Side-chain chemistry at a nanobody interface with a DUF4279 protein

A surface that sets carboxylates and amides beside exposed aromatic and aliphatic side chains asks two things of a binder: to cover the nonpolar groups, and to supply hydrogen bonds to the polar groups it takes away from water. Here that surface belongs to a DUF4279 domain-containing protein from Bacteroidota, possibly a single domain of it, and the binder is a nanobody. All structures and binding effects below are computed, and none is measured.

Target sequence: MKYQNLYIDFEPSWETYNKVTEIIGRIPQKHEKSEFDETNEPSTWWLQLLEDEENDIYVDFINVFMDLLEPKFDKLKNIGIEKENILIWLVYEYEQQCALGFNPKELERLGKNGIALNIDCHERRK

Starting nanobody sequence: QVQLVESGGGLVQPGRSLRLSCAASGYSIEYYIMAWYRQAPGKQRELVASITWRSNAVYADSVKGRFTISRDNGKNTVYLQMNSLKPEDTAVYYCNVINSDYWGQGTQVTVSS

Folding the sequences together gives this model.
């Protein structure tokens, strides 16, 4: 199972959270109540793209997220969100082998913008 | 192998302070959201504080103003400074990497006269 997540962090603020939603133009993943009290101000905004288990690796999620972000970097900066506040996260729950490959161009695209990629690769069995 | 090791718990009187440490090994915490949870006997585990990779921190209302989460990426360690401790802070405290199954074994904090 693969989860492709975009995270944006900021000083805790519902105002900033709502502005990020407006700028990005996507409904974020639900703010989990068990993680925070509903009255607490969030410090993260996040979006999940795919739960596609058919393909071993999809480097497309980097391009999908970067296509979404790049036209909006200036607007995000205006509300105090720098590229260092952005994190792309792949969670890969594998059965036999965790095999990953990335196109050099998409890796260059991340590196050119200073955006981190986290990979959490773990075996499904318990 | 990823490990999280909590330390710094103990038995203290109300109003005193403790500092918990969570030493990580087997990976760098640099780009992770780190958290402290606690679980009192007969209660569900609850989030106490979290800290992003840019050190943006969020606190449970019950600890806000008393507890401070911090990180030192150079030491690969997360801290929880607990001031003005109350009996209701008595719990096992756990360090966790948000969105992962990586948990420490916990450290006991007991606040009692």
């Amino acid at each position: 199972m693969k989860y492709q997540n975009l995270y944006i962090d900021f000083e805790p603020s519902w105002e900033t959270y709502n502005k990020v939603t407006e700028i990005i133009g996507r409904i974020p993943q639900k703010h989990e109540k068990s993680e925070f009290d509903e009255t607490n101000e969030p410090s993260t905004w996040w979006l999940q793209l795919l739960e596609d288990e058919e393909n071993d690796i999809y480097v497309d999620f980097i391009n999908v997220f970067m296509d979404l972000l790049e036209p909006k970097f200036d607007k995000l900066k205006n509300i105090g969100i720098e590229k260092e506040n952005i994190l792309i996260w792949l969670v890969y729950e594998y059965e036999q082998q965790c095999a990953l490959g990335f196109n050099p161009k998409e890796l260059e695209r991340l590196g050119k913008n200073g955006i981190a990629l986290n990979i959490d690769c773990h075996e499904r069995r318990k | 192998q990823v490990q999280l090791v909590e330390s710094g718990g103990g038995l203290v009187q109300p109003g005193r302070s403790l500092r918990l440490s969570c030493a990580a090994s087997g990976y760098s915490i640099e780009y992770y959201i780190m958290a402290w949870y606690r679980q009192a006997p007969g209660k569900q585990r609850e989030l106490v504080a979290s800290i992003t990779w840019r050190s943006n921190a969020v606190y449970a209302d019950s600890v806000k103003g008393r507890f401070t989460i911090s990180r030192d990426n150079g030491k690969n360690t997360v801290y929880l400074q607990m001031n003005s401790l109350k009996p209701e802070d008595t719990a096992v405290y756990y360090c966790n990497v948000i969105n992962s199954d990586y948990w420490g074994q916990g450290t006991q904090v007991t606040v009692s006269s």

Numbering runs sequentially along each chain and follows no antibody scheme. Mutations always refer to the nanobody. Each variant is built on, and compared with, the template, meaning the best design up to that point.

The first variant is N99G+D101L+Y102D, in CDR3, and its predicted effect is neutral. Nanobody Asn99 gives up a hydrogen bond to target Tyr7, while positions 101 and 102 have no lasting contact before or after. That bond appears dispensable here. The starting design remains the template.

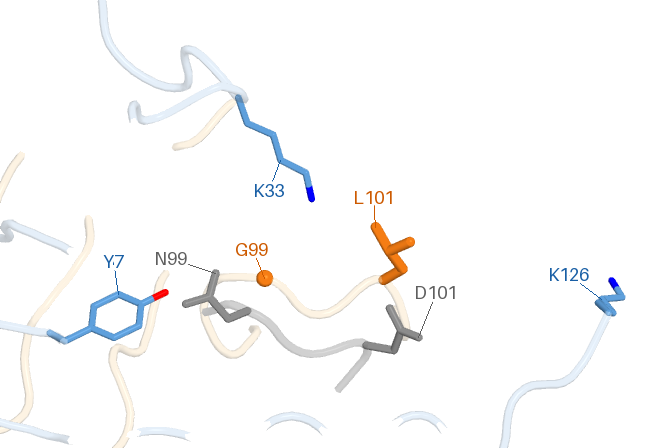
N99G and D101L with target Tyr7, Lys33 and Lys126; in close-ups, old side chains are gray, new ones orange and target residues blue. Here and below, any dashes link polar atoms that lie close in one sampled model; the text follows the consensus of the predictions, so the two can differ.

For W53M+N56F+N99K, the predicted effect is strongly negative, and the variant cannot be placed reliably on the target. In the template's CDR2, Trp53 lies against target Tyr7, Asp9 and the Asn85 to Leu87 stretch and hydrogen-bonds to the Glu84 backbone. Nanobody Asn56 bonds to target Asp9 and the Glu11 backbone. Neither methionine nor phenylalanine has a side-chain donor, which may contribute.

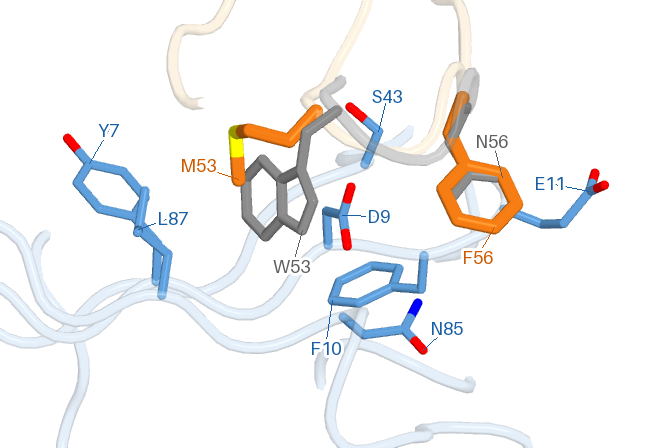
W53M and N56F near target Tyr7, Asp9, Glu11 and Leu87.

N56P+V58I+N99D has a large negative predicted effect, with no dependable binding geometry. Proline cannot donate the hydrogen bonds of nanobody Asn56, and isoleucine adds bulk where Val58 meets target Pro12, Phe36 and Ser43. The individual costs cannot be separated.

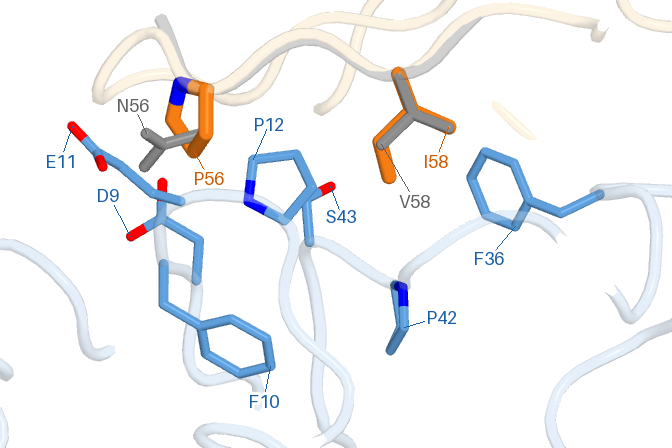
N56P and V58I, overlaid on the template's pose, with target Asp9, Pro12, Phe36 and Ser43.

With Y32Q+T52S+W53F, the predicted effect is negative. Nanobody Gln32 still rests on target Trp89, and Ser52 keeps the hydrogen bond to target Asp9. Nanobody Phe53, however, loses target Tyr7, Ile86 and the Glu84 backbone bond, and Val58 slips from target Pro12 and Ser43. The smaller ring, lacking an indole NH, is a likely cause.

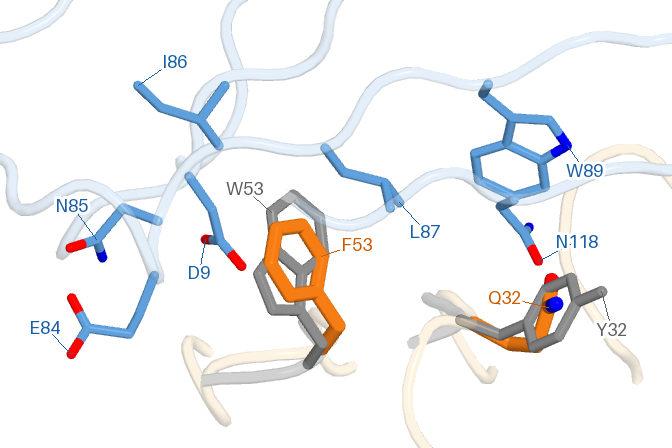
W53F and Y32Q with target Glu84, Ile86, Leu87 and Trp89.

The predicted effect of R54E+N56R+Y59E is strongly negative, and the model settles on no trustworthy complex. Nanobody Arg54 lies against target Asp9 and Glu84, so a glutamate there would be expected to meet repulsion. The variant also replaces nanobody Asn56 with a much longer residue and alters Tyr59, whose backbone bonds to target Asn40.

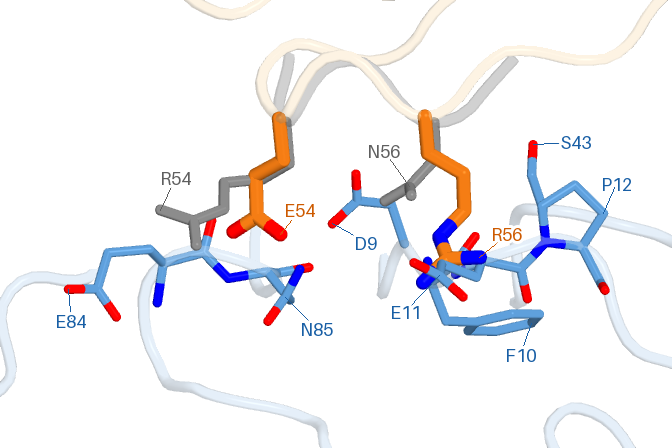
N56R and R54E, overlaid on the template's pose, with target Asp9, Glu11 and Glu84.

S50L+V58L+I98R also gives a strongly negative predicted effect and an uncertain placement. Nanobody Ser50 and Val58 both touch target Phe36, and two leucines may crowd it. Arginine adds a charge where nanobody Ile98 only grazes target Glu35 and Trp89.

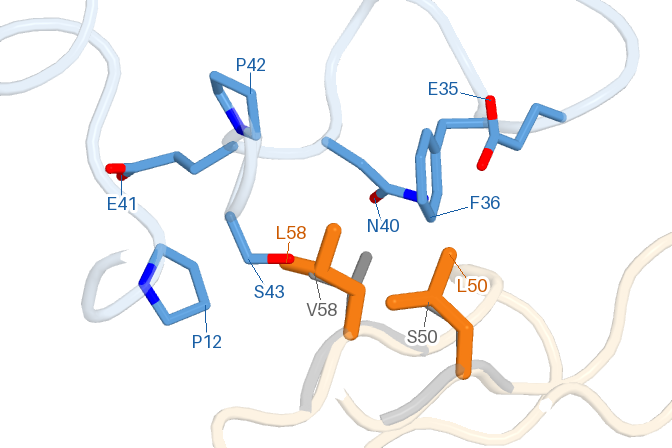
V58L and S50L, overlaid on the template's pose, with target Pro12, Glu35 and Phe36.

For N56S+A57P+Y59M, the predicted effect is large and negative, without a credible docked structure. Serine may be too short to bridge target Asp9 and the Glu11 backbone as nanobody Asn56 does. Proline could also distort CDR2 at a position that only brushes target Pro12.

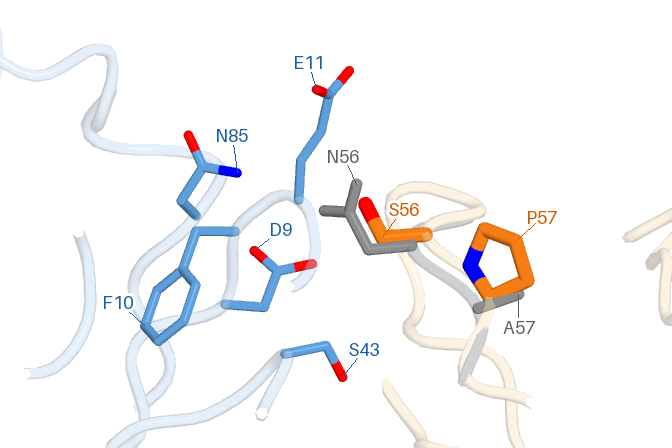
N56S and A57P, overlaid on the template's pose, with target Asp9, Phe10 and Glu11.

Y31L+Y32S+S100A has a positive predicted effect. In CDR1, Leu31 keeps contact with target Leu87 and lies against Asn118, while Ser32 only skims target Trp89. In CDR3, Ala100 edges toward the target, and Tyr102 gains a hydrogen bond to target Asp120. Nanobody Ala60 also reaches target Phe36, although Asn56 loses its bond to the target Glu11 backbone. Smaller CDR1 side chains may let CDR3 approach, but no single mutation can be credited. This variant becomes the template.

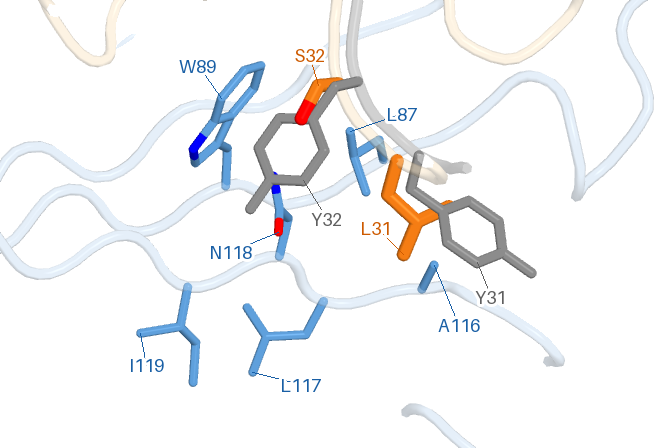
Y31L and Y32S with target Leu87, Trp89 and Asn118.

The predicted effect of R54K+V97L+Y102H is strongly positive. Nanobody Lys54 stays against target Asp9 and Glu84 and adds a backbone hydrogen bond to Asp9. Nanobody Leu97 reaches target Trp89, which the shorter valine does not, and the Leu31 backbone now bonds to that same tryptophan. Nanobody His102 retains the bond to target Asp120 and also lies against His122. Fuller coverage of these strand residues plausibly outweighs the contact lost between nanobody Val58 and target Ser43. All three mutations pass into the new template.

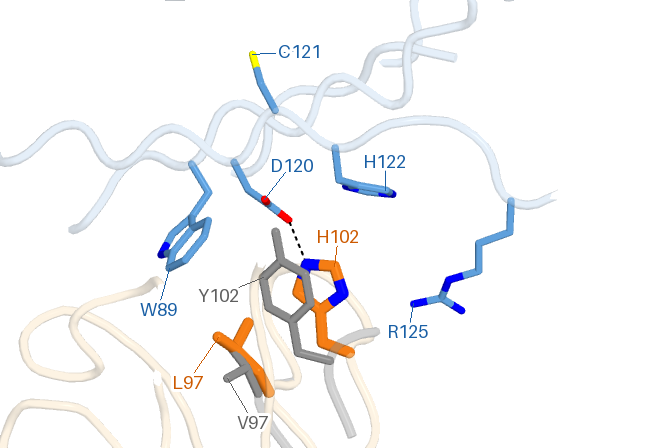
Y102H and V97L with target Trp89, Asp120 and His122.

With S32R+V58T+Y59F, the predicted effect is strongly negative. Nanobody Arg32 forms a salt bridge with target Asp120 and a hydrogen bond to Asn118, and Thr58 bonds to target Ser43 and the Glu41 backbone. Nanobody Phe59 keeps the backbone bond to target Asn40. Meanwhile, nanobody Lys54 loses its bond to target Asp9, and Asn99 trades close contact with target Tyr7 and Trp89 for a hydrogen bond to Tyr7. The new polar contacts may not repay their loss of water, though the contacts do not fully explain so large a decline.

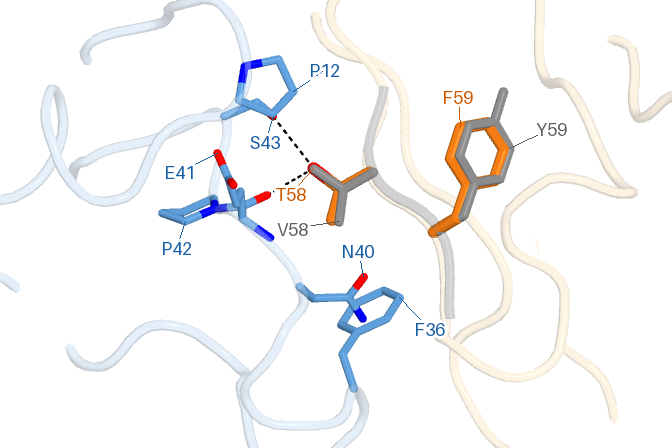
V58T and Y59F with target Pro12, Asn40, Glu41 and Ser43.

Y27L+L31E+V58I produces a large negative predicted effect, leaving the complex poorly defined. Nanobody Tyr27 covers target Trp89 and hydrogen-bonds to Asn118, a dual role that leucine cannot fill. Glu31 would bring a charge against target Leu87, and Ile58 again enlarges the nanobody side chain beside target Pro12.

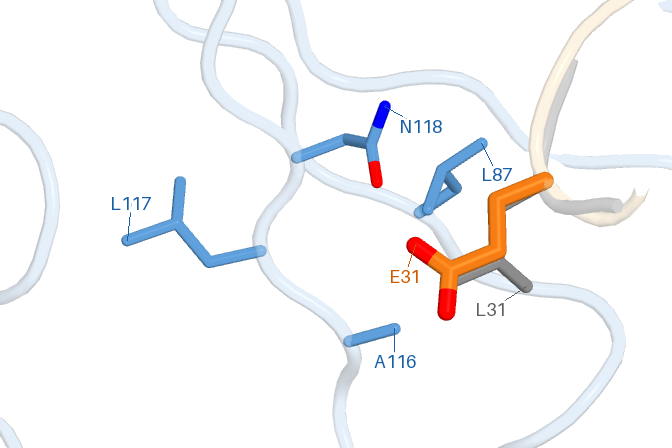
L31E, overlaid on the template's pose, with target Leu87, Ala116 and Asn118.

For S32R+W53F+N99D, the predicted effect is strongly negative and no reliable arrangement emerges. The nanobody loses the indole that spans target Tyr7 to Leu87, and acquires a carboxylate where Asn99 rests on target Tyr7 and Trp89. Arg32 also replaces a small residue near that tryptophan. Any of these may contribute.

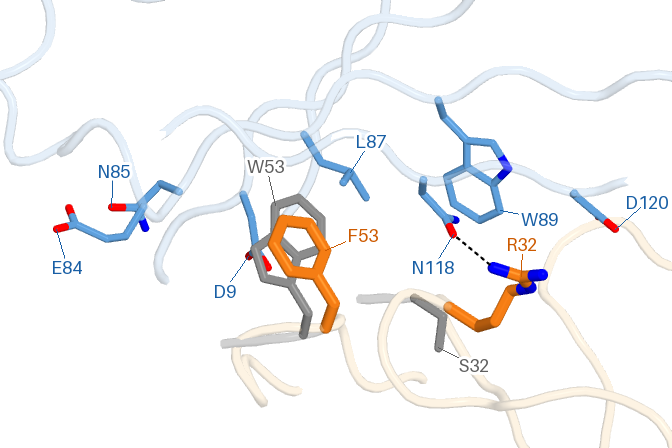
W53F and S32R with target Asp9, Leu87, Trp89 and Asp120.

The predicted effect of Y27F+I33R+N99D is negative. Without its hydroxyl, nanobody residue 27 holds neither target Asn118 nor Trp89. Nanobody Arg33 keeps contact with target Tyr7 and adds Thr44 and a salt bridge to Glu32, but Asp99 leaves that tyrosine. The nanobody Leu31 backbone switches from target Trp89 to Asn118, and Lys54 loses its bond to target Asp9. The salt bridge apparently does not offset these losses.

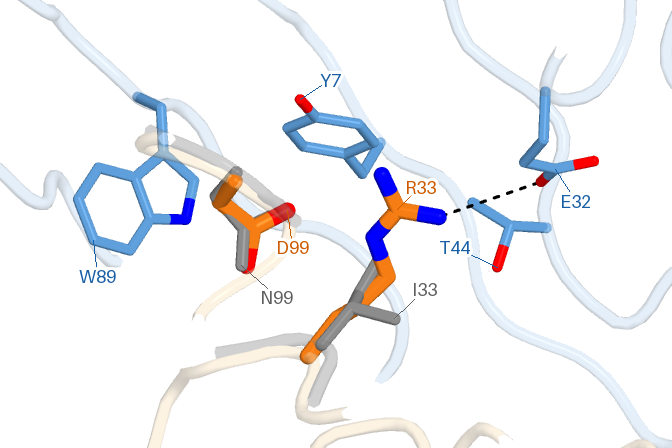
N99D and I33R with target Tyr7, Glu32, Thr44 and Trp89.

S32Y+I33T+N56D has a strongly negative predicted effect, and its position on the target is unresolved. Nanobody Asn56 now bonds to target Asp9 and the Phe10 backbone. Aspartate has nearly the same shape, but substitutes a negative charge for the amide donor next to a carboxylate. Repulsion is plausible, although the bulkier Tyr32 and more polar Thr33 in CDR1 may share the cost.

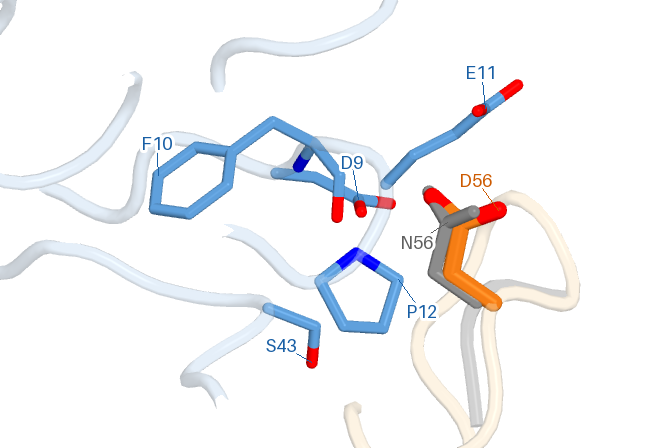
N56D, overlaid on the template's pose, with target Asp9, Phe10 and Glu11.

With I33T+Y59R+N99L, the predicted effect is again large and negative, with no convincing bound state. Nanobody Ile33 and Asn99 both touch target Tyr7, so its surroundings change twice over. Nanobody Tyr59 bonds to target Asn40 through its backbone, so the contacts say little about the role of arginine.

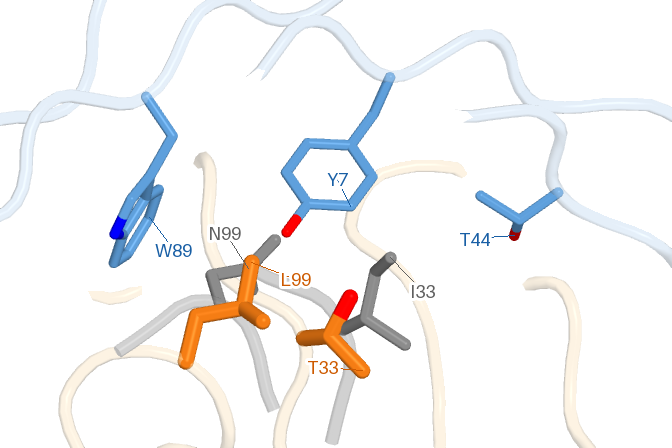
N99L and I33T with target Tyr7, Thr44 and Trp89.

For A57M+Y59W+L97V, the predicted effect is negative. Nanobody Met57 only brushes target Pro12, as alanine does, and Trp59 loses the backbone bond to target Asn40. Nanobody Val97 falls short of target Trp89. This is consistent with a benefit from leucine, although the change at position 59 could matter as much.

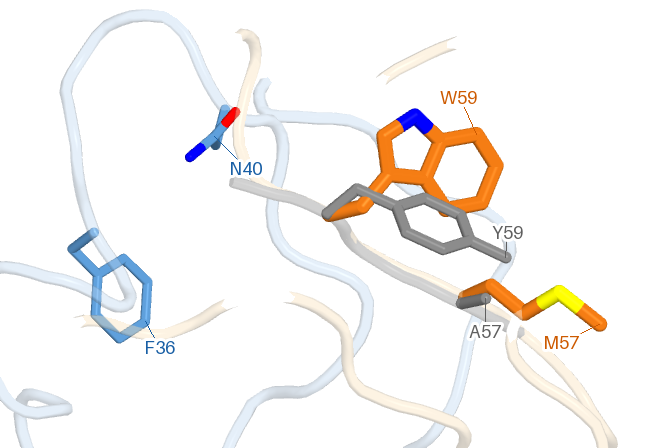
Y59W and A57M with target Phe36 and Asn40.

L31Y+A100S+H102Y restores three starting residues, and its predicted effect is strongly negative. Nanobody Tyr31 shifts from target Leu87 and Trp89 to Ala116 and Asn118, while Ser100 and Tyr102 both lose target Asp120. Contacts with target Tyr7, Pro12 and Glu84 also lapse, suggesting that the whole nanobody sits differently.

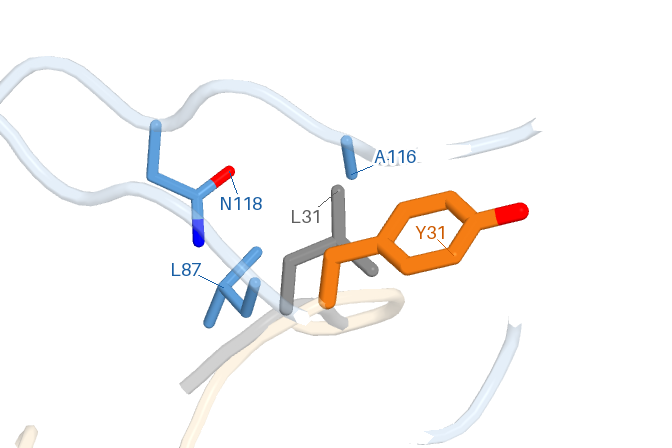
L31Y with target Leu87, Ala116 and Asn118.

The predicted effect of W53M+V58R+H102K is strongly negative. Nanobody Arg58 and Lys102 form salt bridges with target Glu35 and Asp120, respectively, but lose target Pro12 and His122. Nanobody Met53 gains a backbone bond to target Asp9 yet gives up Tyr7, Ile86 and the Glu84 bond, and framework Asp61 comes close to the like-charged target Asp37. Charge pairing seems a poor substitute for the original fit.

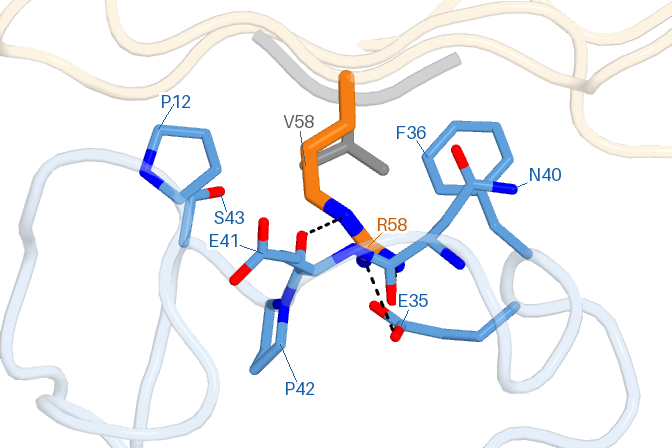
V58R with target Pro12, Glu35, Phe36 and Glu41.

L31N+K54R+A100S carries a large negative predicted effect. Nanobody Asn31 leaves target Leu87 and bonds through its backbone to Asn118 in place of Trp89. Nanobody Arg54 loses target Glu84 and the backbone bond to Asp9. In CDR3, Ser100 disengages, Asn99 leaves target Tyr7 and Trp89, and His102 loses its bond to target Asp120. As in the preceding reversion of position 100, CDR1 and CDR3 appear to loosen together.

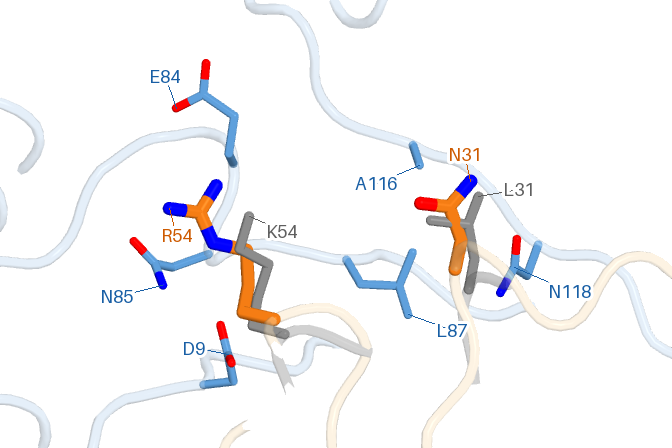
L31N and K54R with target Asp9, Glu84, Leu87 and Asn118.

The best design overall is Y31L+Y32S+R54K+V97L+S100A+Y102H. Its predicted effect relative to the start is strongly positive, and its interface is modelled with confidence.

Final nanobody sequence: QVQLVESGGGLVQPGRSLRLSCAASGYSIELSIMAWYRQAPGKQRELVASITWKSNAVYADSVKGRFTISRDNGKNTVYLQMNSLKPEDTAVYYCNLINADHWGQGTQVTVSS

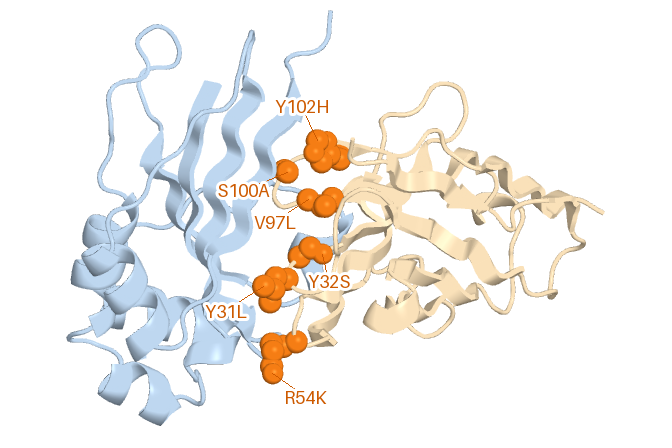
The whole final complex, with the target pale blue, the nanobody pale orange and side chains that differ from the start as orange spheres.

Because every variant combines mutations, the preferences at single positions are inferences. In CDR2, the predictions favor Trp53 spanning target Tyr7 and Asn85 to Leu87, with Thr52, Lys54 and Asn56 hydrogen-bonding to target Asp9. They also favor a compact, nonpolar Val58 against target Pro12, and Tyr59 with its backbone bonded to target Asn40. In CDR1, they favor Leu31 on target Leu87, a small Ser32, Ile33 on target Tyr7, and Tyr27 engaging target Trp89 and Asn118. In CDR3, Leu97 and a neutral Asn99 cover target Trp89, while Ala100 and His102 meet target Asp120.

The predictions disfavor variants that shrink nanobody Trp53, replace Asn56 or Val58, or put a carboxylate at positions 31, 54, 56 or 99. Although the target is acidic, every variant that gains a salt bridge has a negative predicted effect. What the predictions favor on this surface is close nonpolar contact with well-placed hydrogen bonds around it.